Substitutions in an Antibody Fv Against a Bacteroidota Protein

A tyrosine on a helix, met by the first and third heavy-chain loops of the starting antibody, is the most distinctive residue of this site. It belongs to a Regulator of ribonuclease activity B domain-containing protein from Bacteroidota, and it lies among both hydrophobic and charged side chains.

Target sequence: MQTDLTQLKSIFIKMNEDGFDTKSSLKWSFYFIDTRKDKLELLFRELKDYNYVIEKFDFNKDDEWVLQVSKIDSLTPEKLHKRNIAFNELADFYDAKLYDGWDVEKL

Starting Fv: VH: EVQLVQSGAEVKKPGASVKVSCKASGYTRGFNRMHWVRQAPGQGLEWIGYIYPNKGRPTYRRKFQGRVTMTADTSTSTVYMELSSLRSEDTAVYYCARATWDLDKDETLTYWGQGTLVTVSS VL: DVQVTQSPSSLSASVGDRVTITCRSSQSVYDDSYLNSLSWYLHKPGKAPQLLIYETSNRASGVPDRFSGSGSGTDFTLTISSLQPEDFATYYCQQNRNHRWTFGQGTKVEIK

Structure prediction before any mutation:
């Protein structure tokens, strides 16, 4: 996933304008993709120690496994940028196809 | 607790190579880096590079590119740093250091080996 | 590489003194790739370095309250509010912007 701190800062400004309180705890989700389930299972084993939980882990119509993990967290654009970089490295380390991105929802 | 135990002191001549080992004990994660840092006499700390031990994939500081090789043996939980074409300015104490990785925070060098003195003299 | 420069290179102080060490980065550590990547280490001869402060102002586990860090942009400060006998050591700032670890040249704190 490409990650750009300036773009993230703009996204957070817009989120606050749209009624998200980005300073509060929110539910943040992160998505990993591979054609093999076992690679994503190994990847999740790493994340388990950081209090991530599986939200969804399904085989999609494009013949790919999608692992959605989540954590209740309070992120800034800077912290999210760093996490995106770390998750790209994590995907590469476990030979997963890609880290596909993130979303967020109110609690 | 992670403990890092390094190989003993070495005396080398200019132009030779040295290979320093660092064995990790205790709990270690698969996605972590082992760093190498040195201190020459009367000088500060100098970062050399890191390796992912479970992947054997290194990253070197540009100054050392072409002279340093880092490898790992996962069966013994040991990483190695080899420095070639030694010069007198390579005389230093060499440390391995293991980072504590936290997704929200910068990587920090939390666990350090005891250091290995490498002396390069003619 | 981002360079970091410490000031002073050495200082003499007595037990109980307030000590201030500064670190200046050649580039802002708030760049798009990294943020607040400045750490402080203590190093005594014959021992391995010890982490004191990470991310500018956070004390590492077991580090006493007399150690504090502050700063932003290119200018950072380590403060020891009341120097203790065990605090006579060399102090290093360190940044890890773009996965490159750079240490300052060190500040030696000596007994007066």
């Amino acid at each position: 996933m490409q990650t750009d701190l300036t773009q993230l800062k703009s996204i957070f400004i817009k989120m606050n304008e749209d009624g998200f309180d980005t300073k509060s705890s929110l539910k943040w989700s992160f998505y990993f993709i591979d054609t093999r389930k076992d690679k994503l299972e190994l990847l999740f084993r790493e994340l388990k120690d950081y209090n991530y939980v599986i939200e969804k882990f399904d085989f999609n119509k494009d013949d790919e496994w999608v692992l959605q993990v989540s954590k209740i967290d309070s992120l800034t654009p800077e912290k999210l940028h760093k996490r995106n970089i770390a998750f790209n490295e994590l995907a590469d380390f476990y030979d997963a196809k890609l880290y596909d991105g993130w979303d967020v929802e109110k609690l | 607790e992670v403990q890092l135990v390094q190989s003993g002191a070495e005396v080398k001549k200019p132009g030779a190579s040295v290979k320093v080992s660092c064995k990790a004990s205790g709990y270690t994660r698969g996605f972590n880096r082992m760093h190498w840092v040195r201190q020459a006499p009367g000088q500060g700390l100098e970062w050399i590079g890191y390796i992912y031990p479970n992947k054997g994939r290194p990253t070197y500081r540009r100054k050392f590119q072409g002279r340093v090789t880092m490898t790992a043996d996962t069966s013994t939980s040991t990483v190695y740093m080899e420095l070639s074409s030694l010069r007198s300015e390579d005389t230093a104490v060499y440390y391995c250091a293991r980072a504590t990785w936290d997704l929200d925070k910068d990587e920090t060098l939390t666990y350090w080996g005891q250091g290995t003195l490498v002396t390069v003299s003619s | 590489d981002v360079q970091v420069t410490q000031s002073p290179s050495s200082l003499s102080a007595s037990v109980g003194d307030r000590v201030t060490i500064t670190c200046r980065s050649s580039q802002s550590v708030y760049d798009d790739s990294y943020l607040n990547s400045l750490s402080w280490y203590l190093h005594k001869p014959g021992k391995a370095p010890q982490l004191l402060i990470y991310e500018t102002s956070n004390r590492a586990s077991g580090v006493p309250d007399r150690f504090s860090g502050s700063g932003s942009g290119t200018d950072f400060t380590l403060t020891i509010s009341s120097l203790q006998p065990e605090d006579f050591a060399t102090y290093y700032c360190q940044q890890n912007r773009n996965h490159r670890w750079t240490f300052g040249q060190g500040t030696k704190v000596e007994i007066k």

All structures and binding effects described here are computed, and none is measured experimentally. Numbering runs sequentially along each chain, without an antibody scheme. Each variant is compared with the template, the best design up to that point.

1. The first variant changes heavy aspartate 104 to lysine in CDR-H3 and light leucine 35 to isoleucine in CDR-L1. The aspartate forms a salt bridge with target Arg83 while lying near Asp73, and the leucine rests against target Glu78. The variant is predicted to bind far worse, and no reliable pose emerges. Repulsion between lysine and Arg83 is a plausible cause, although the two substitutions cannot be separated.

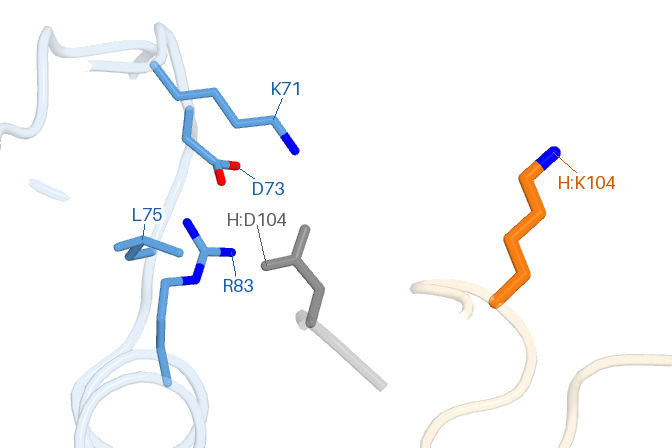
Heavy aspartate 104 to lysine, overlaid on the template's pose, with the old side chain gray, the new one orange and target Lys71, Asp73, Leu75 and Arg83 blue. Only one of the repeated predictions is pictured each time, with dashes for its possible hydrogen bonds; the text follows the consensus of the predictions, so the two can differ.

2. In CDR-L1, light tyrosine 30 to methionine accompanies light aspartate 31 to phenylalanine. Both original residues only graze target Leu5. The pair comes out far behind in the prediction, with no dependable placement on the target. Such slight contacts do not explain so large a loss.

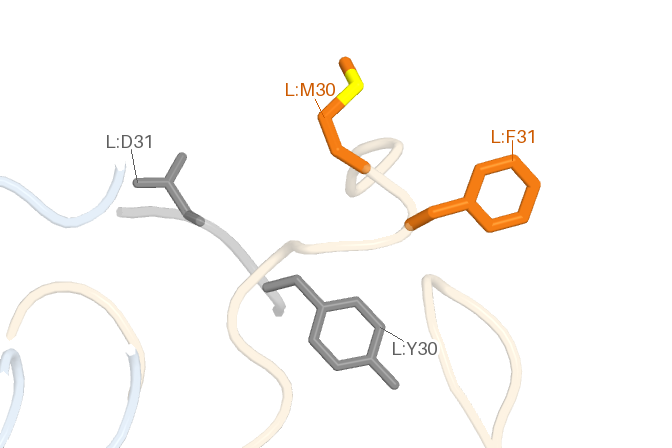
Light tyrosine 30 to methionine and aspartate 31 to phenylalanine, overlaid on the template's pose, with no target residue near enough to draw.

3. This variant combines heavy lysine 55 to leucine in CDR-H2 with heavy aspartate 106 to tyrosine in CDR-H3. The lysine lies against target Phe93, hydrogen-bonds to its backbone and pairs with Asp95, while the aspartate pairs with target Lys82. The result is expected to be a weaker binder. Its contacts are uncertain, but neither neutral replacement can form a salt bridge, and either loss could contribute.

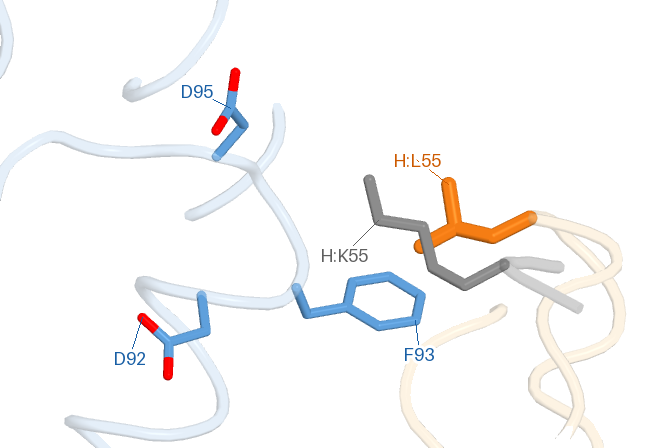
Heavy lysine 55 to leucine beside target Asp92, Phe93 and Asp95.

4. Light leucine 35 to proline alters only the CDR-L1 residue that rests on target Glu78. The variant is predicted to bind worse, and its pose is unresolved. Proline may lack the reach for this contact or may distort the loop.

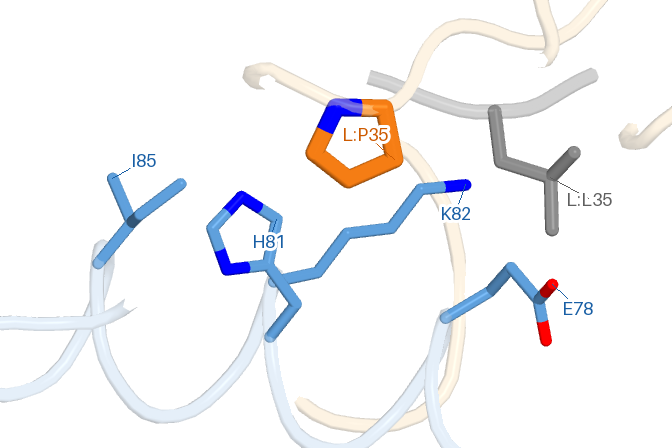
Light leucine 35 to proline beside target Glu78, His81, Lys82 and Ile85.

5. Heavy aspartate 104 to lysine recurs, now with light serine 33 to arginine in CDR-L1. The aspartate pairs with target Arg83, and the serine brushes target His81 and Ile85. In the prediction this variant falls far behind and cannot be placed reliably. The charge reversal shared with the first variant is the natural suspect, though it is never tested alone.

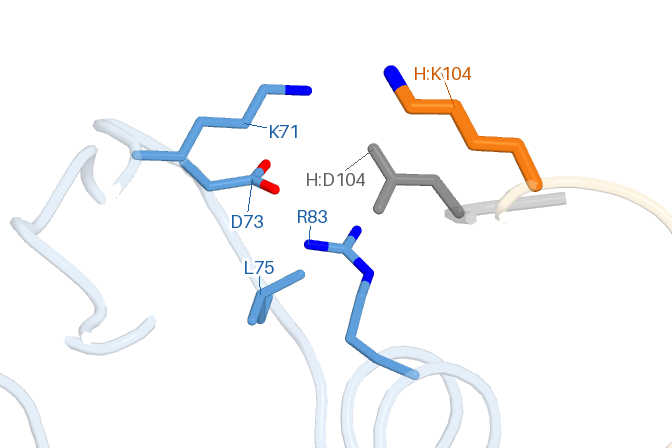
Heavy aspartate 104 to lysine among target Lys71, Asp73, Leu75 and Arg83.

6. Heavy arginine 29 to tyrosine replaces a CDR-H1 side chain that lies along target Asp49 and Tyr50 and hydrogen-bonds to the latter. A weaker binder is expected. No trustworthy contacts are available, but losing a positive charge beside an acidic stretch of helix is a likely cost.

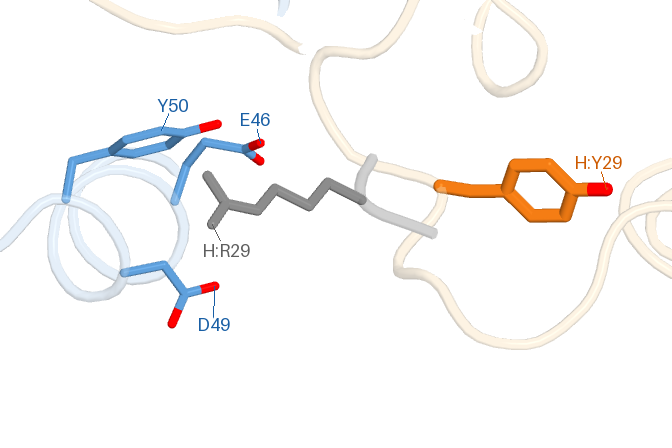
Heavy arginine 29 to tyrosine near target Glu46, Asp49 and Tyr50.

7. Heavy arginine 29 to isoleucine puts a branched aliphatic residue at the same position, next to target Asp49 and Tyr50. It too comes out behind in the prediction, without a settled pose. Since neither replacement matches arginine, charge and polar reach probably matter more here than hydrophobic bulk. The starting Fv remains the template.

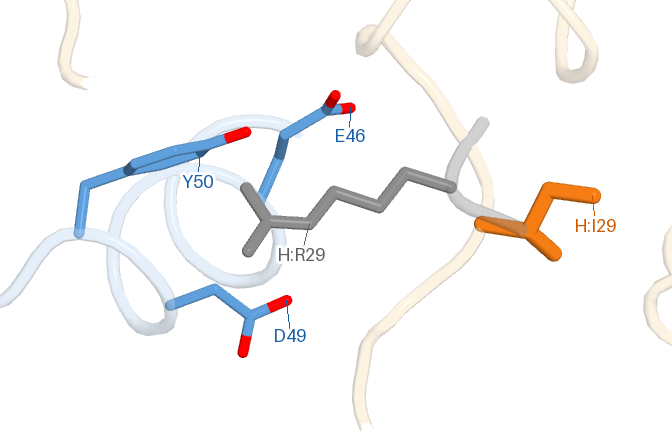
Heavy arginine 29 to isoleucine near target Glu46, Asp49 and Tyr50.

8. Heavy leucine 103 to proline changes a CDR-H3 residue nestled against target Tyr50, Tyr52 and Phe87. The variant is predicted to bind better and becomes the template. Heavy Pro103 touches target Leu47, Tyr50 and Phe87 and makes a backbone hydrogen bond with Arg83, while heavy Asp104 gains a hydrogen bond to target Tyr52. Heavy Trp101 trades target Ala86 for Leu90, and heavy Arg29 no longer lies against target Tyr50. The proline ring may hold the loop in a better-fitting shape.

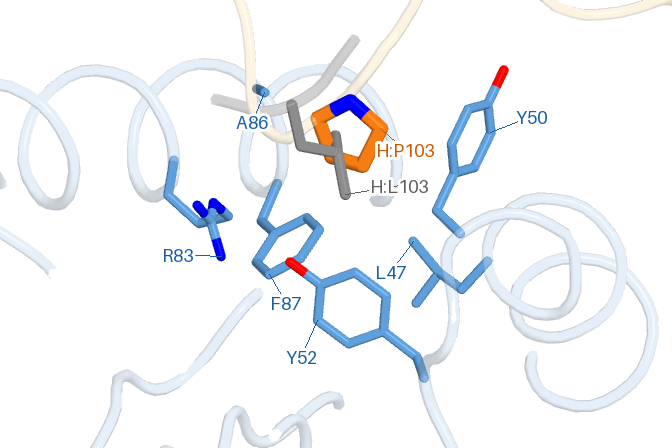
Heavy leucine 103 to proline among target Leu47, Tyr50, Tyr52, Arg83 and Phe87.

9. Heavy phenylalanine 31 to proline replaces a CDR-H1 ring that spans target Glu46, Glu89, Leu90 and Phe93. This variant comes out ahead in the prediction and is carried forward. The proline keeps these contacts except Glu89, while heavy Arg29 now reaches target Arg45 and heavy Trp101 adds target Glu46 and Ala86. A smaller, more rigid residue may let its neighbours settle closer.

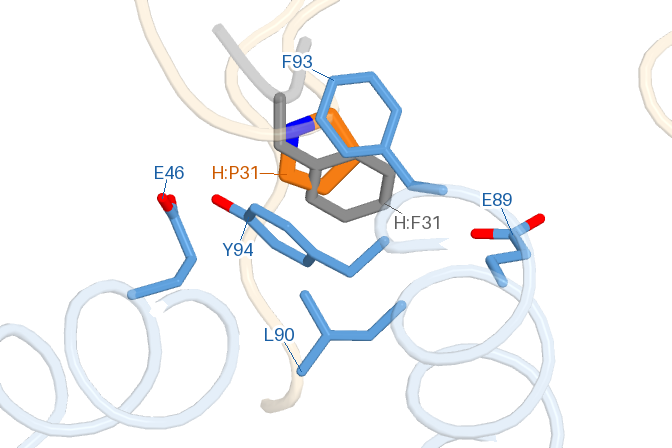
Heavy phenylalanine 31 to proline beside target Glu46, Glu89, Leu90 and Phe93.

10. Heavy asparagine 54 to glutamate in CDR-H2 is paired with light serine 33 to tryptophan. The asparagine rests on target Phe93, and the serine lightly touches target Leu5 and His81. Predicted binding is about the same, so the template stands. The glutamate retains Phe93 and the tryptophan meets target Ile85, but heavy Arg29 loses a salt bridge to target Asp49. Gain and loss may cancel.

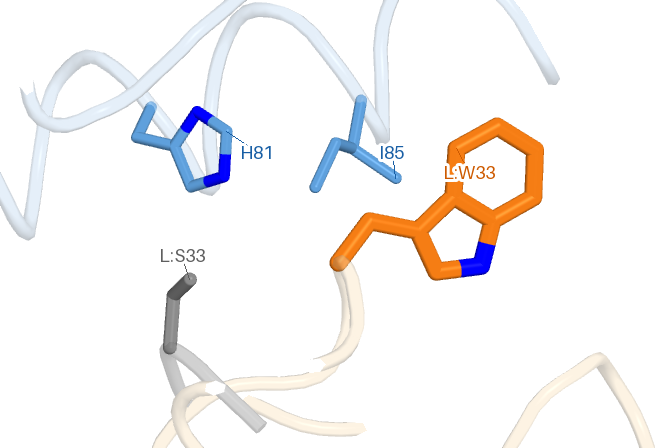
Light serine 33 to tryptophan near target His81 and Ile85, with the template overlaid on the variant's pose.

11. Heavy arginine 29 to glutamate comes with heavy tryptophan 101 to glutamate in CDR-H3. The arginine now lies against target Arg45 and pairs with Glu46 and Asp49. The tryptophan covers target Glu46, Tyr50, Ala86, Phe87 and Leu90, with a backbone hydrogen bond to Tyr50. The variant is expected to be a far weaker binder and has no convincing pose. Acid facing acid at position 29, charge on a hydrophobic patch at 101, or both could be responsible.

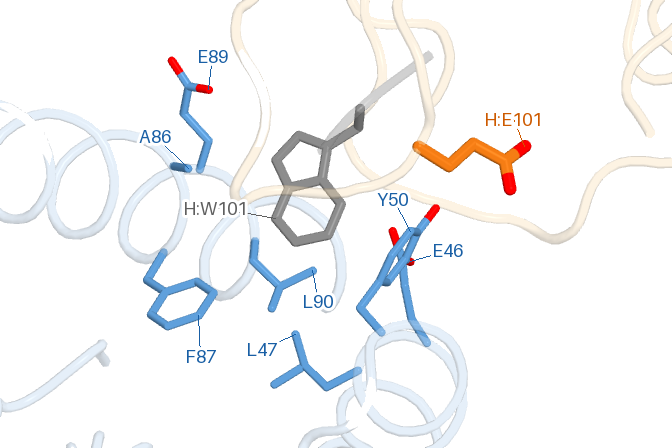
Heavy tryptophan 101 to glutamate among target Glu46, Tyr50, Ala86, Phe87 and Leu90.

12. Heavy tryptophan 101 to alanine and heavy aspartate 102 to glycine alter adjacent CDR-H3 residues. The first covers that same patch, and the second leans on target Tyr50. Binding is predicted to be far worse, and the geometry is uncertain. Lost packing and a more flexible loop are both plausible causes, and their shares are unknown.

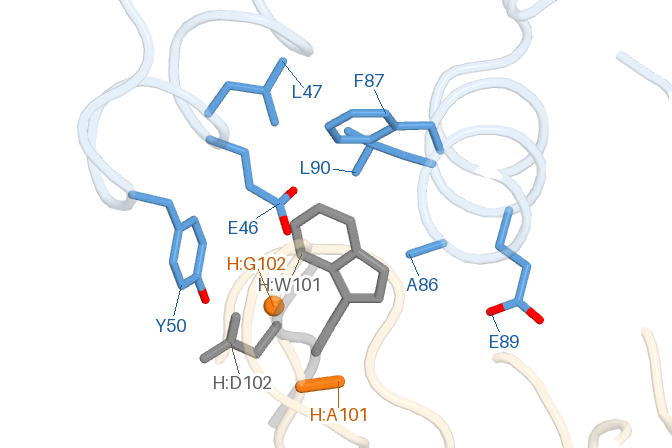
Heavy tryptophan 101 to alanine and aspartate 102 to glycine near target Tyr50, Ala86, Phe87 and Leu90.

13. Heavy tyrosine 52 to isoleucine in CDR-H2 joins heavy tryptophan 101 to phenylalanine. The tyrosine sits against target Phe93, and the tryptophan occupies the patch between target Tyr50 and Leu90. The variant is expected to be a stronger binder and becomes the template. Heavy Ile52 only grazes Phe93, while heavy Phe101 keeps the backbone hydrogen bond to Tyr50 and contact with target Ala86 and Leu90. A smaller aromatic ring appears sufficient, but the contacts do not explain the gain, and neither substitution can be credited alone.

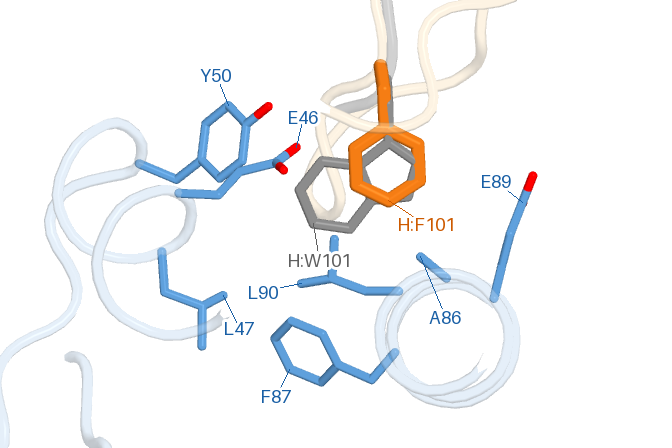
Heavy tryptophan 101 to phenylalanine among target Tyr50, Ala86, Phe87 and Leu90.

14. Heavy lysine 105 to isoleucine changes a CDR-H3 residue with no persistent target contact. The variant comes out behind in the prediction and is not retained. Isoleucine makes no lasting contact either, so the cause is presumably indirect, perhaps loop shape or overall charge.

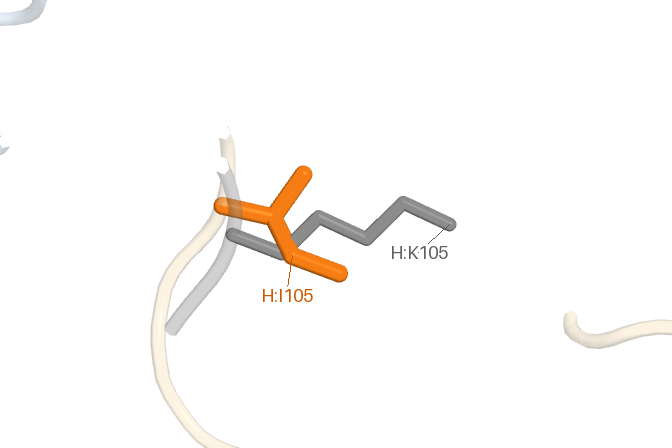
Heavy lysine 105 to isoleucine, with no target residue near enough to draw.

The best design overall is variant 13, which carries four heavy-chain substitutions: phenylalanine 31 to proline, tyrosine 52 to isoleucine, tryptophan 101 to phenylalanine and leucine 103 to proline. It is predicted to bind far better than the starting Fv, with moderate confidence in the modelled interface.

Final Fv: VH: EVQLVQSGAEVKKPGASVKVSCKASGYTRGPNRMHWVRQAPGQGLEWIGYIIPNKGRPTYRRKFQGRVTMTADTSTSTVYMELSSLRSEDTAVYYCARATFDPDKDETLTYWGQGTLVTVSS VL: DVQVTQSPSSLSASVGDRVTITCRSSQSVYDDSYLNSLSWYLHKPGKAPQLLIYETSNRASGVPDRFSGSGSGTDFTLTISSLQPEDFATYYCQQNRNHRWTFGQGTKVEIK

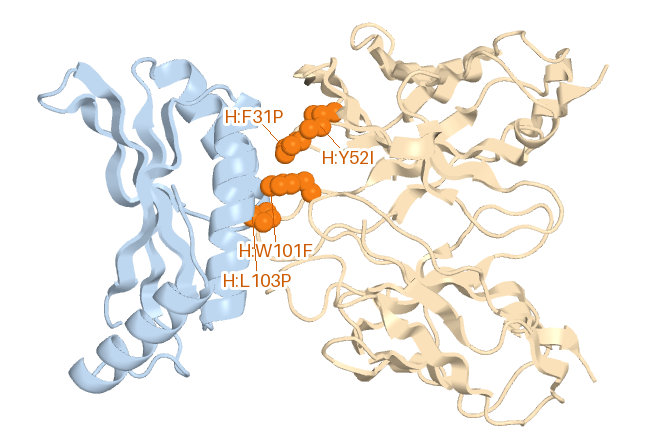
The whole final complex, with the target pale blue, the binder pale orange and the side chains that differ from the start as orange spheres.

The predictions favor a binder whose heavy chain covers the hydrophobic surface formed by target Tyr50, Ala86, Phe87, Leu90 and Phe93. Prolines at heavy 31 and 103 have the clearest support, since each is tested singly. An aromatic ring appears to suit heavy 101, although that evidence comes from paired substitutions.

Around this core, the predictions favor complementary charge. Heavy Arg29, Arg33, Lys55 and Arg57 meet target Asp49, Glu89, Asp95 and Asp92, respectively, while heavy Asp104 meets target Lys71 and Arg83, and heavy Asp106 meets target Lys82. Of these, only Arg29 is varied alone, and Arg33 and Arg57 are untested. Light Leu35 and heavy Lys105 are best retained, as is the light Tyr30 and Asp31 pair despite its slight contact. The changes to avoid, on these predictions, are those that neutralize or reverse the surrounding charges, or that put charged or very small side chains in place of the ring at heavy 101.